The target is a toxin from a Gammaproteobacteria bacterium, or possibly one domain of it.

Target sequence: MKGDGGGDQGDGKGESRSVKWRITVPARRDLAGIWPYTQLRWNAGQADRYLDLLTARIVWLAGNKNLWIVRDDIRDGLFCYGEGRHRIFFTETSGVLTVVRVLHERMDIKRYVK

Starting nanobody, numbered sequentially rather than by an antibody scheme: EVQLVESGGGVVQPGGSLRLSCVASRIRFRIRSMAWYRQTPGNQRDWLATILVFGYIDYADSVKGRFTVSRDNAKNTVYLQMNSLRPEDTALYYCRDERTKYWGQGTLVTVSS

Predicted complex (target, then binder):
């Protein structure tokens, strides 16, 4: 299963009417790393809440293309958006928003988003 | 508002197994992280397990290897499979969506010989 719970036909993809969304393997690894860091710093409940905030932002971005911030300076076709202490990096092709990385705001973006 | 209804609790002998269910309503379940907690009288609720939207799962050390969380997005349901149960697992069990403000009634698990 690639994002949704087991036993159904769901996947890691959203079903927004505006633009569909998905999360790449590297971005899922980024998100997976954020959870235990947040849990250790605060607690499991805060970690769950923060990860849901990041997820909700991704869904929101899929419905709000006019708010995407162009980052062609890093990579052609790249967009970003900040949420909390992280920046969501994504691309769009054929009506699908693809999250490619979710990086802490202090990370050297060019080092990790080639 | 969001409703989370736990079920599947009961009385079981040490070493036994139970499967808890939590049905969610009025939420966009497939984009919500879900968690399990438990509480004994006079104590705070203890976090047990989390399952994130994209499949990341983690467990408290006290239950790792014995408990397994899973979700079924088509049924808006999260499960907790509890194996090798011990008397200290006796508690009221709750599922949790951290965006809800309130706790439900929970489902009681009693492990006794």
């Amino acid at each position: 299963m690639k994002g949704d719970g087991g036993g159904d036909q769901g996947d890691g993809k959203g079903e927004s009417r505006s633009v569909k969304w998905r999360i790449t393997v590297p971005a899922r690894r980024d998100l997976a790393g954020i959870w235990p860091y947040t849990q250790l710093r605060w607690n499991a409940g805060q970690a769950d809440r923060y990860l849901d905030l990041l997820t909700a932002r991704i869904v929101w971005l899929a419905g709000n293309k006019n708010l995407w911030i162009v980052r062609d300076d890093i990579r052609d076709g790249l967009f970003c958006y900040g949420e909390g202490r992280h920046r969501i990096f994504f691309t769009e092709t054929s009506g699908v928003l693809t999250v490619v990385r979710v990086l802490h705001e202090r990370m050297d973006i060019k080092r990790y988003v080639k | 508002e969001v409703q989370l209804v736990e079920s599947g609790g009961g009385v079981v002998q040490p070493g036994g197994s139970l499967r808890l269910s939590c049905v969610a309503s009025r939420i966009r379940f497939r984009i919500r992280s879900m968690a399990w907690y438990r509480q004994t009288p006079g104590n705070q609720r203890d976090w047990l397990a989390t399952i994130l939207v994209f499949g990341y799962i983690d467990y408290a050390d006290s239950v790792k290897g014995r408990f397994t969380v899973s979700r079924d997005n088509a049924k808006n349901t999260v499960y907790l499979q509890m194996n090798s149960l011990r008397p200290e697992d006796t508690a009221l069990y709750y599922c949790r969506d951290e965006r809800t403000k309130y706790w439900g009634q929970g489902t009681l698990v009693t492990v006794s010989s």

All structures and binding changes here were computed, not measured.

The first round made V53F in the binder's CDR2, where Val53 rested against the target's Thr55. Modeling suggested that the binder gained a great deal of affinity. Phe53 kept Thr55 and also reached Trp21 and Ile23 on a target strand, probably covering a hydrophobic patch that valine was too short for. The pose shifted, bringing binder Ile31 against Trp21 and binder Ser33 against Asp48. This design became the reference.

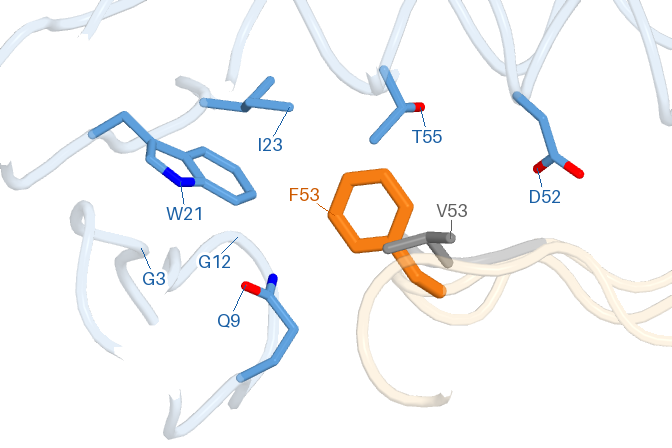
V53F with target Trp21, Ile23 and Thr55, showing the old side chain in gray, the new one in orange and target residues in blue. Only one of the repeated predictions is pictured each time, with dashes for its possible hydrogen bonds; the text goes by what most predictions agree on, which may be fewer bonds.

Round two tried Y56R, replacing a CDR2 tyrosine that lay against target Ala32 and Trp35. The mutation was predicted to be highly unfavorable for binding, so the reference stood. No reliable pose emerged, but a flexible, charged chain is plausibly a poor substitute for a ring on this nonpolar stretch of helix.

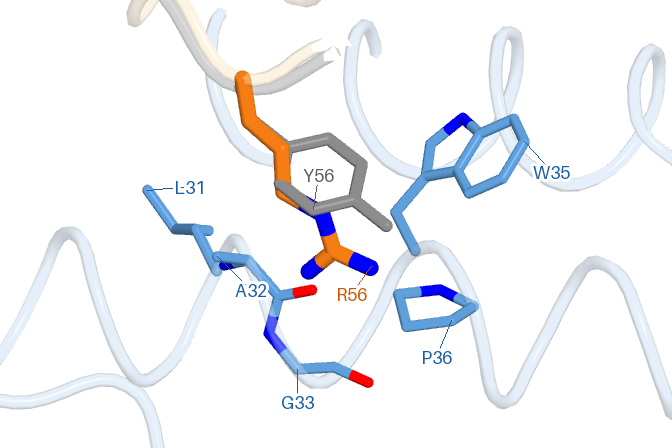
Y56R laid onto the earlier pose, near target Ala32 and Trp35.

R32H changed a CDR1 arginine that formed a salt bridge with target Asp52. With it in place, the binder fell far below the reference in predicted binding, and its placement was uncertain. Histidine is shorter and mostly uncharged at neutral pH, so it probably could not keep the bridge.

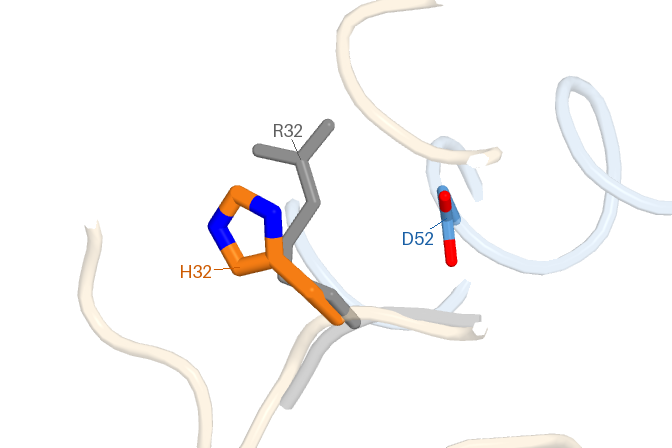
R32H laid onto the earlier pose, near target Asp52.

Next came L52Y, at a CDR2 leucine nestled against target Trp35 and Leu51. Modeling suggested a heavy loss of affinity. The complex could not be predicted with confidence, though a likely problem was fitting a bulky ring and its hydroxyl into a leucine-sized space.

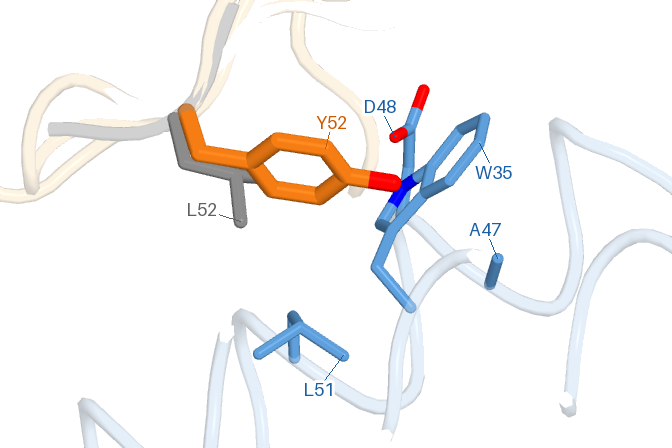
L52Y laid onto the earlier pose, near target Trp35, Asp48 and Leu51.

Round five made F54Q in CDR2. In the reference, Phe54 sat against the target's Arg28, Leu31 and Ala32. The mutation was computed to be strongly unfavorable and left no dependable pose. Glutamine's polar amide presumably could not replace the phenyl ring's hydrophobic packing.

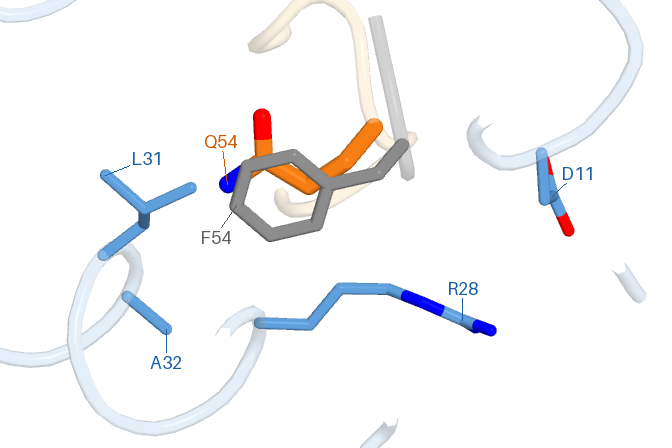
F54Q laid onto the earlier pose, near target Arg28, Leu31 and Ala32.

F54Y added only a hydroxyl to that same ring. This binder also badly underperformed the reference in the predictions, again without a settled pose. Aromatic character alone was apparently not enough: the site may lack room for the hydroxyl or tolerate polar groups poorly.

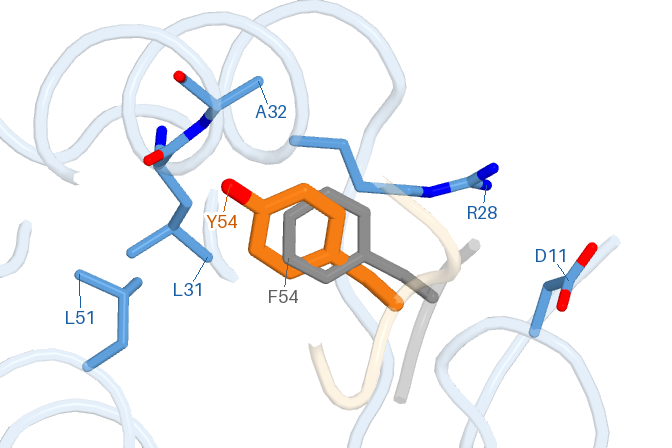
F54Y laid onto the earlier pose, near target Arg28, Leu31, Ala32 and Leu51.

S33G removed a CDR1 side chain that touched target Asp48 and hydrogen-bonded to Asp52. Predicted affinity dropped sharply. Gly33 kept a backbone hydrogen bond to Asp52, but the side-chain contacts disappeared, and binder Ile31 came off Trp21. The missing hydroxyl and glycine's flexibility may together have loosened the loop.

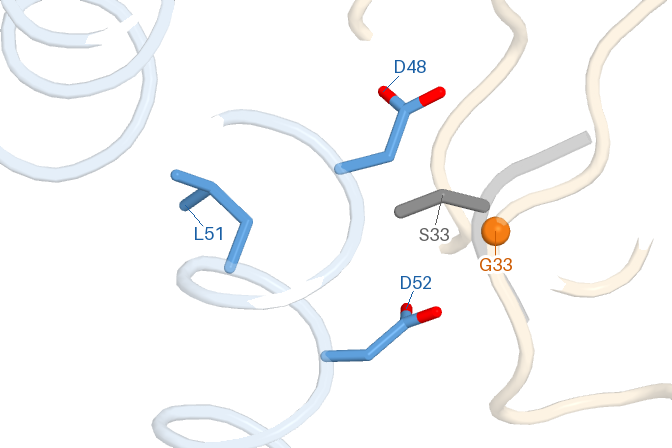
S33G with target Asp48, Leu51 and Asp52.

Round eight returned to the tyrosine on target Ala32 and Trp35 with Y56P. The model rated it very unfavorable for binding and could not place the binder reliably. Proline gives up the aromatic surface, as arginine did, and may also have strained the CDR2 backbone.

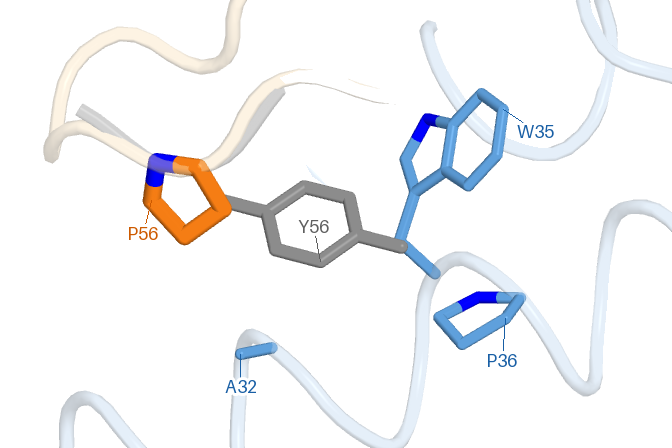
Y56P laid onto the earlier pose, near target Ala32, Trp35 and Pro36.

R32Q put glutamine in place of the arginine paired with target Asp52. The variant trailed the reference by a wide margin in predicted binding, and its pose was unresolved. Glutamine can donate hydrogen bonds but has no charge. Together with histidine, it suggested that this position needs a long, positive side chain.

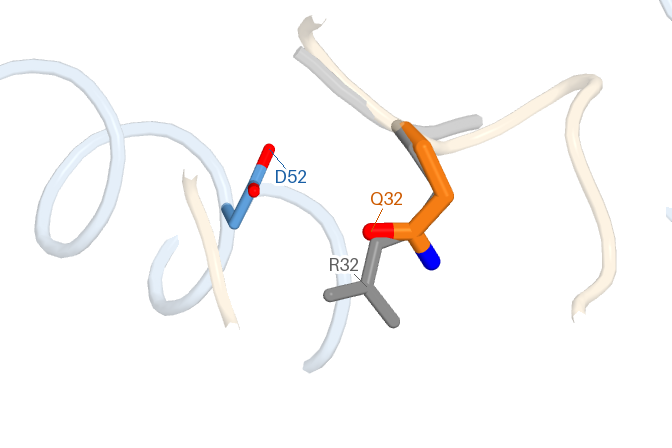
R32Q laid onto the earlier pose, near target Asp52.

Round ten tried Y56I, another replacement for the ring against target Ala32 and Trp35. Modeling suggested that the binder lost much of its affinity, with no trustworthy pose. Isoleucine is hydrophobic but branched and shorter, so tyrosine's flat shape or reach probably mattered too.

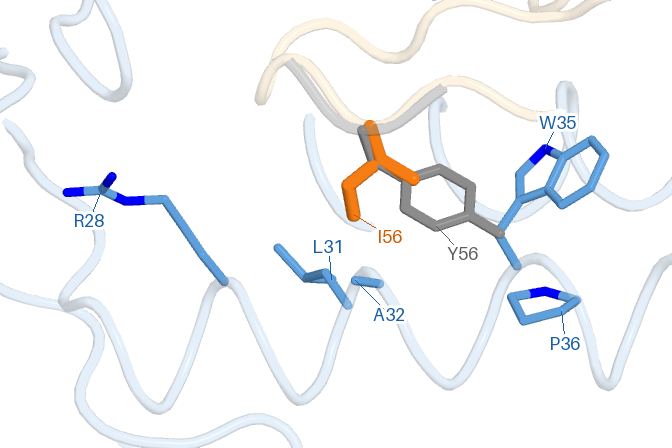
Y56I laid onto the earlier pose, near target Ala32 and Trp35.

A35Y enlarged an alanine at the end of CDR1 that only grazed target Asp48. The mutation was predicted to be very damaging to binding. No clear pose was found, but tyrosine may have crowded the target helix or the binder's own neighboring side chains.

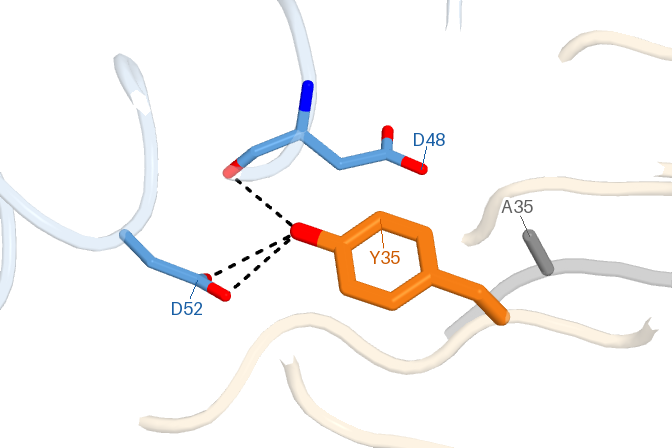
A35Y with target Asp48 and Asp52.

Y56E swapped the tyrosine on target Ala32 and Trp35 for an acid. With it in place, the binder was computed to perform far worse than the reference. The pose moved, and Glu56 made no consistent contact with the target. Like the other replacements here, it lacked the ring that seemed to suit this surface.

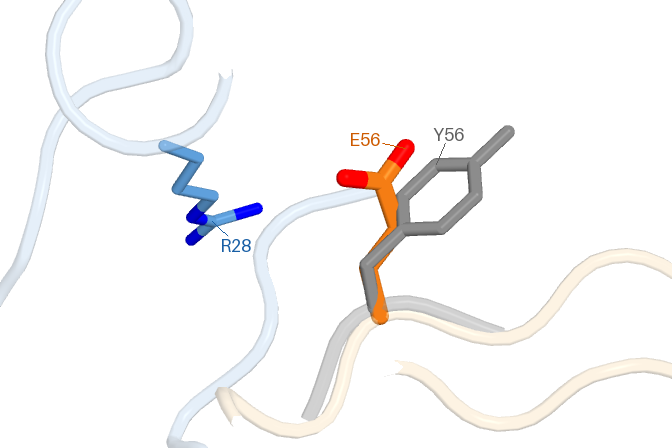
Y56E near target Arg28, with the old binder laid onto the new pose.

Round thirteen made F54R, at the phenylalanine touching target Arg28, Leu31 and Ala32. Modeling suggested a steep loss of affinity and gave no firm placement. As with glutamine and tyrosine, polarity had entered a site that seemed to prefer a plain hydrocarbon ring, and the target's Arg28 may have added repulsion.

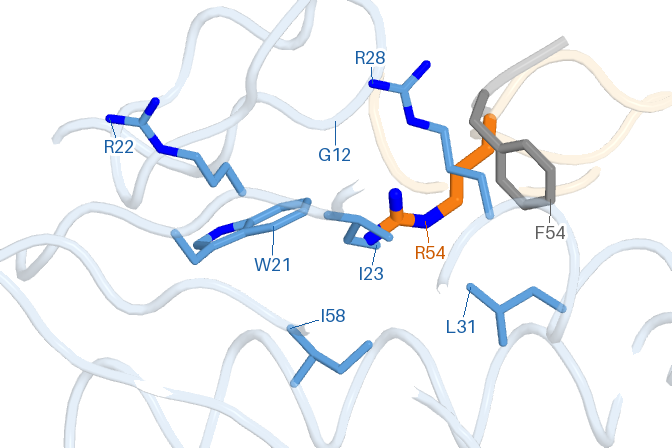
F54R laid onto the earlier pose, near target Trp21, Ile23, Arg28 and Leu31.

R28Y changed the binder's own Arg28, a CDR1 residue with no persistent target contact. It was predicted to be strongly unfavorable, and the pose became uncertain. The contacts did not explain this, although an effect on loop shape or overall charge was possible.

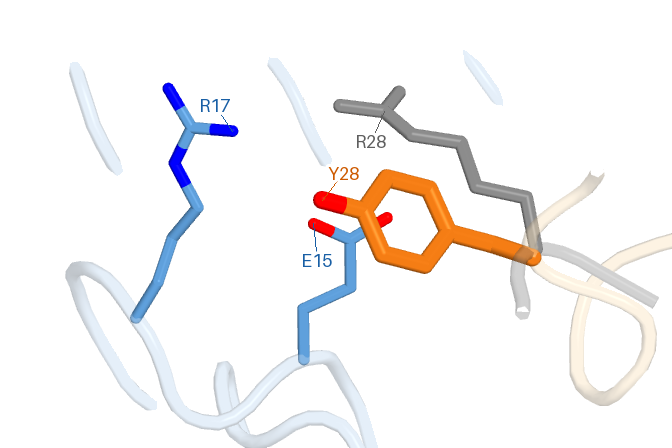
R28Y laid onto the earlier pose, near target Glu15 and Arg17.

R30P replaced a CDR1 arginine that leaned on Gln9 in a target loop. This variant fell well short of the reference, with a large predicted loss in binding. Pro30 made no lasting contact, and the pose shifted. Binder Ile31 left Trp21, binder Arg32 lost its bridge to Asp52, and Glu98 in CDR3 stopped packing against target Arg49. Such widespread changes suggested that proline had reshaped the loop.

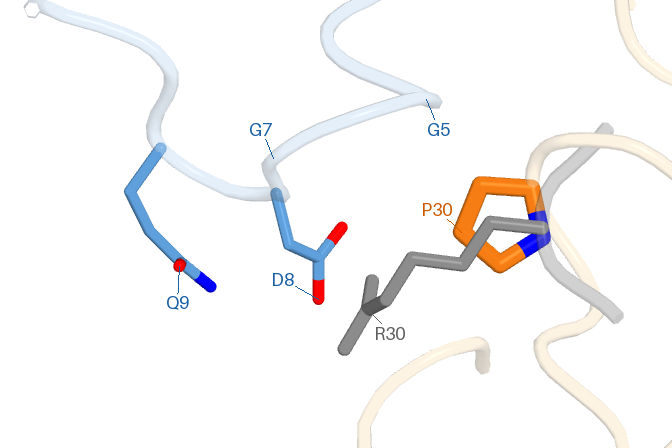
R30P with target Asp8 and Gln9.

Round sixteen made D58F in CDR2, where Asp58 lay against target Trp35. Modeling suggested that the binder gained affinity, clearly though less than with V53F. Phe58 touched Ala32, Trp35 and Pro36, a nonpolar surface likely to suit a ring better than a carboxylate. Its neighbors adjusted: Phe54 gave up target Ala32 and Tyr56 gave up Trp35, while binder Ile31 picked up Val59. The design carrying V53F and D58F became the reference.

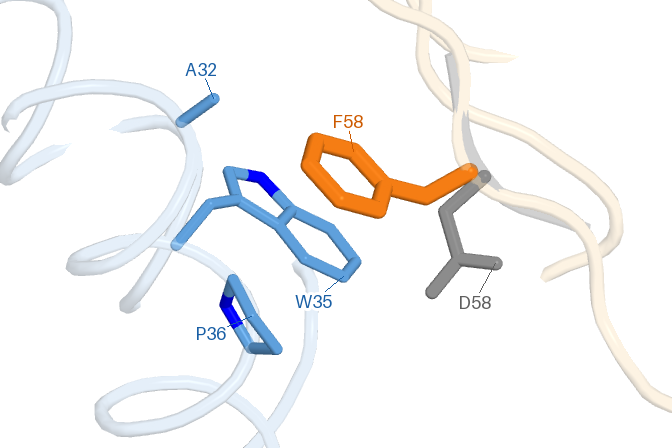
D58F with target Ala32, Trp35 and Pro36.

I31L altered the CDR1 isoleucine that touched target Trp21 and Val59. The mutation was predicted to be about neutral for binding, and it was not carried forward. Leu31 held on to Trp21 but not Val59, hinting that contact with the tryptophan mattered more than the side chain's exact branching.

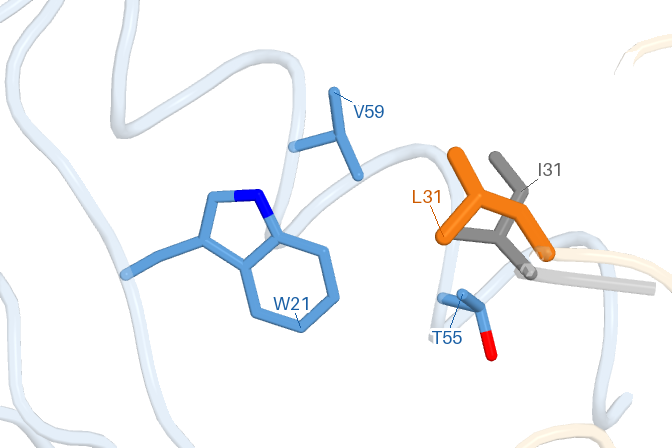
I31L with target Trp21, Thr55 and Val59.

The best design overall combined V53F and D58F. Its predicted binding was far better than that of the starting nanobody, and its interface was modeled with confidence.

Final sequence: EVQLVESGGGVVQPGGSLRLSCVASRIRFRIRSMAWYRQTPGNQRDWLATILFFGYIFYADSVKGRFTVSRDNAKNTVYLQMNSLRPEDTALYYCRDERTKYWGQGTLVTVSS

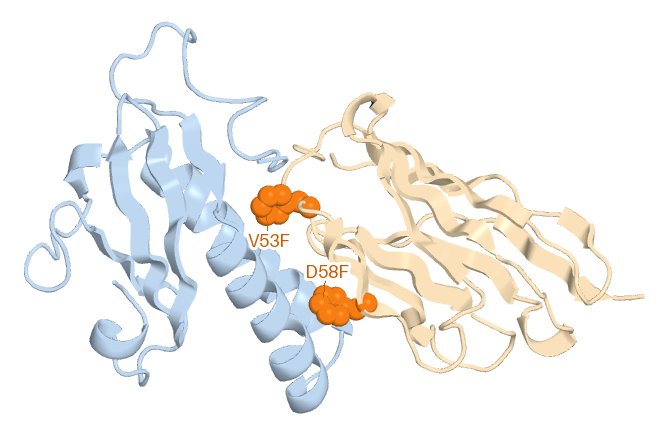
The whole final complex, with the target in pale blue, the binder in pale orange and the side chains that differ from the start as orange spheres.

Against this target, the predictions favored aromatic coverage of exposed nonpolar surface. Phenylalanine at binder position 53 reached target Trp21, Ile23 and Thr55, and phenylalanine at 58 covered Ala32, Trp35 and Pro36. They also favored keeping binder Phe54 against target Arg28 and Leu31, Tyr56 against Ala32, and Leu52 against Leu51. Position 31 accepted either isoleucine or leucine beside target Trp21.

On the polar side, the predictions favored meeting target Asp52 with the positive charge of binder Arg32 and the hydroxyl of Ser33. Binder Arg30 ended up in a salt bridge with target Asp8. Binder Trp47 and Thr50 on target Trp35, and Glu98 paired with target Arg49, also contributed contacts but were never varied.

The changes to avoid, according to the predictions, were polar groups at binder position 54, nonaromatic residues at 56, tyrosine's bulk at 35 or 52, proline at 30, glycine at 33 and loss of the charge at 32. Even the binder's Arg28, with no stable contact of its own, was better kept than traded for tyrosine.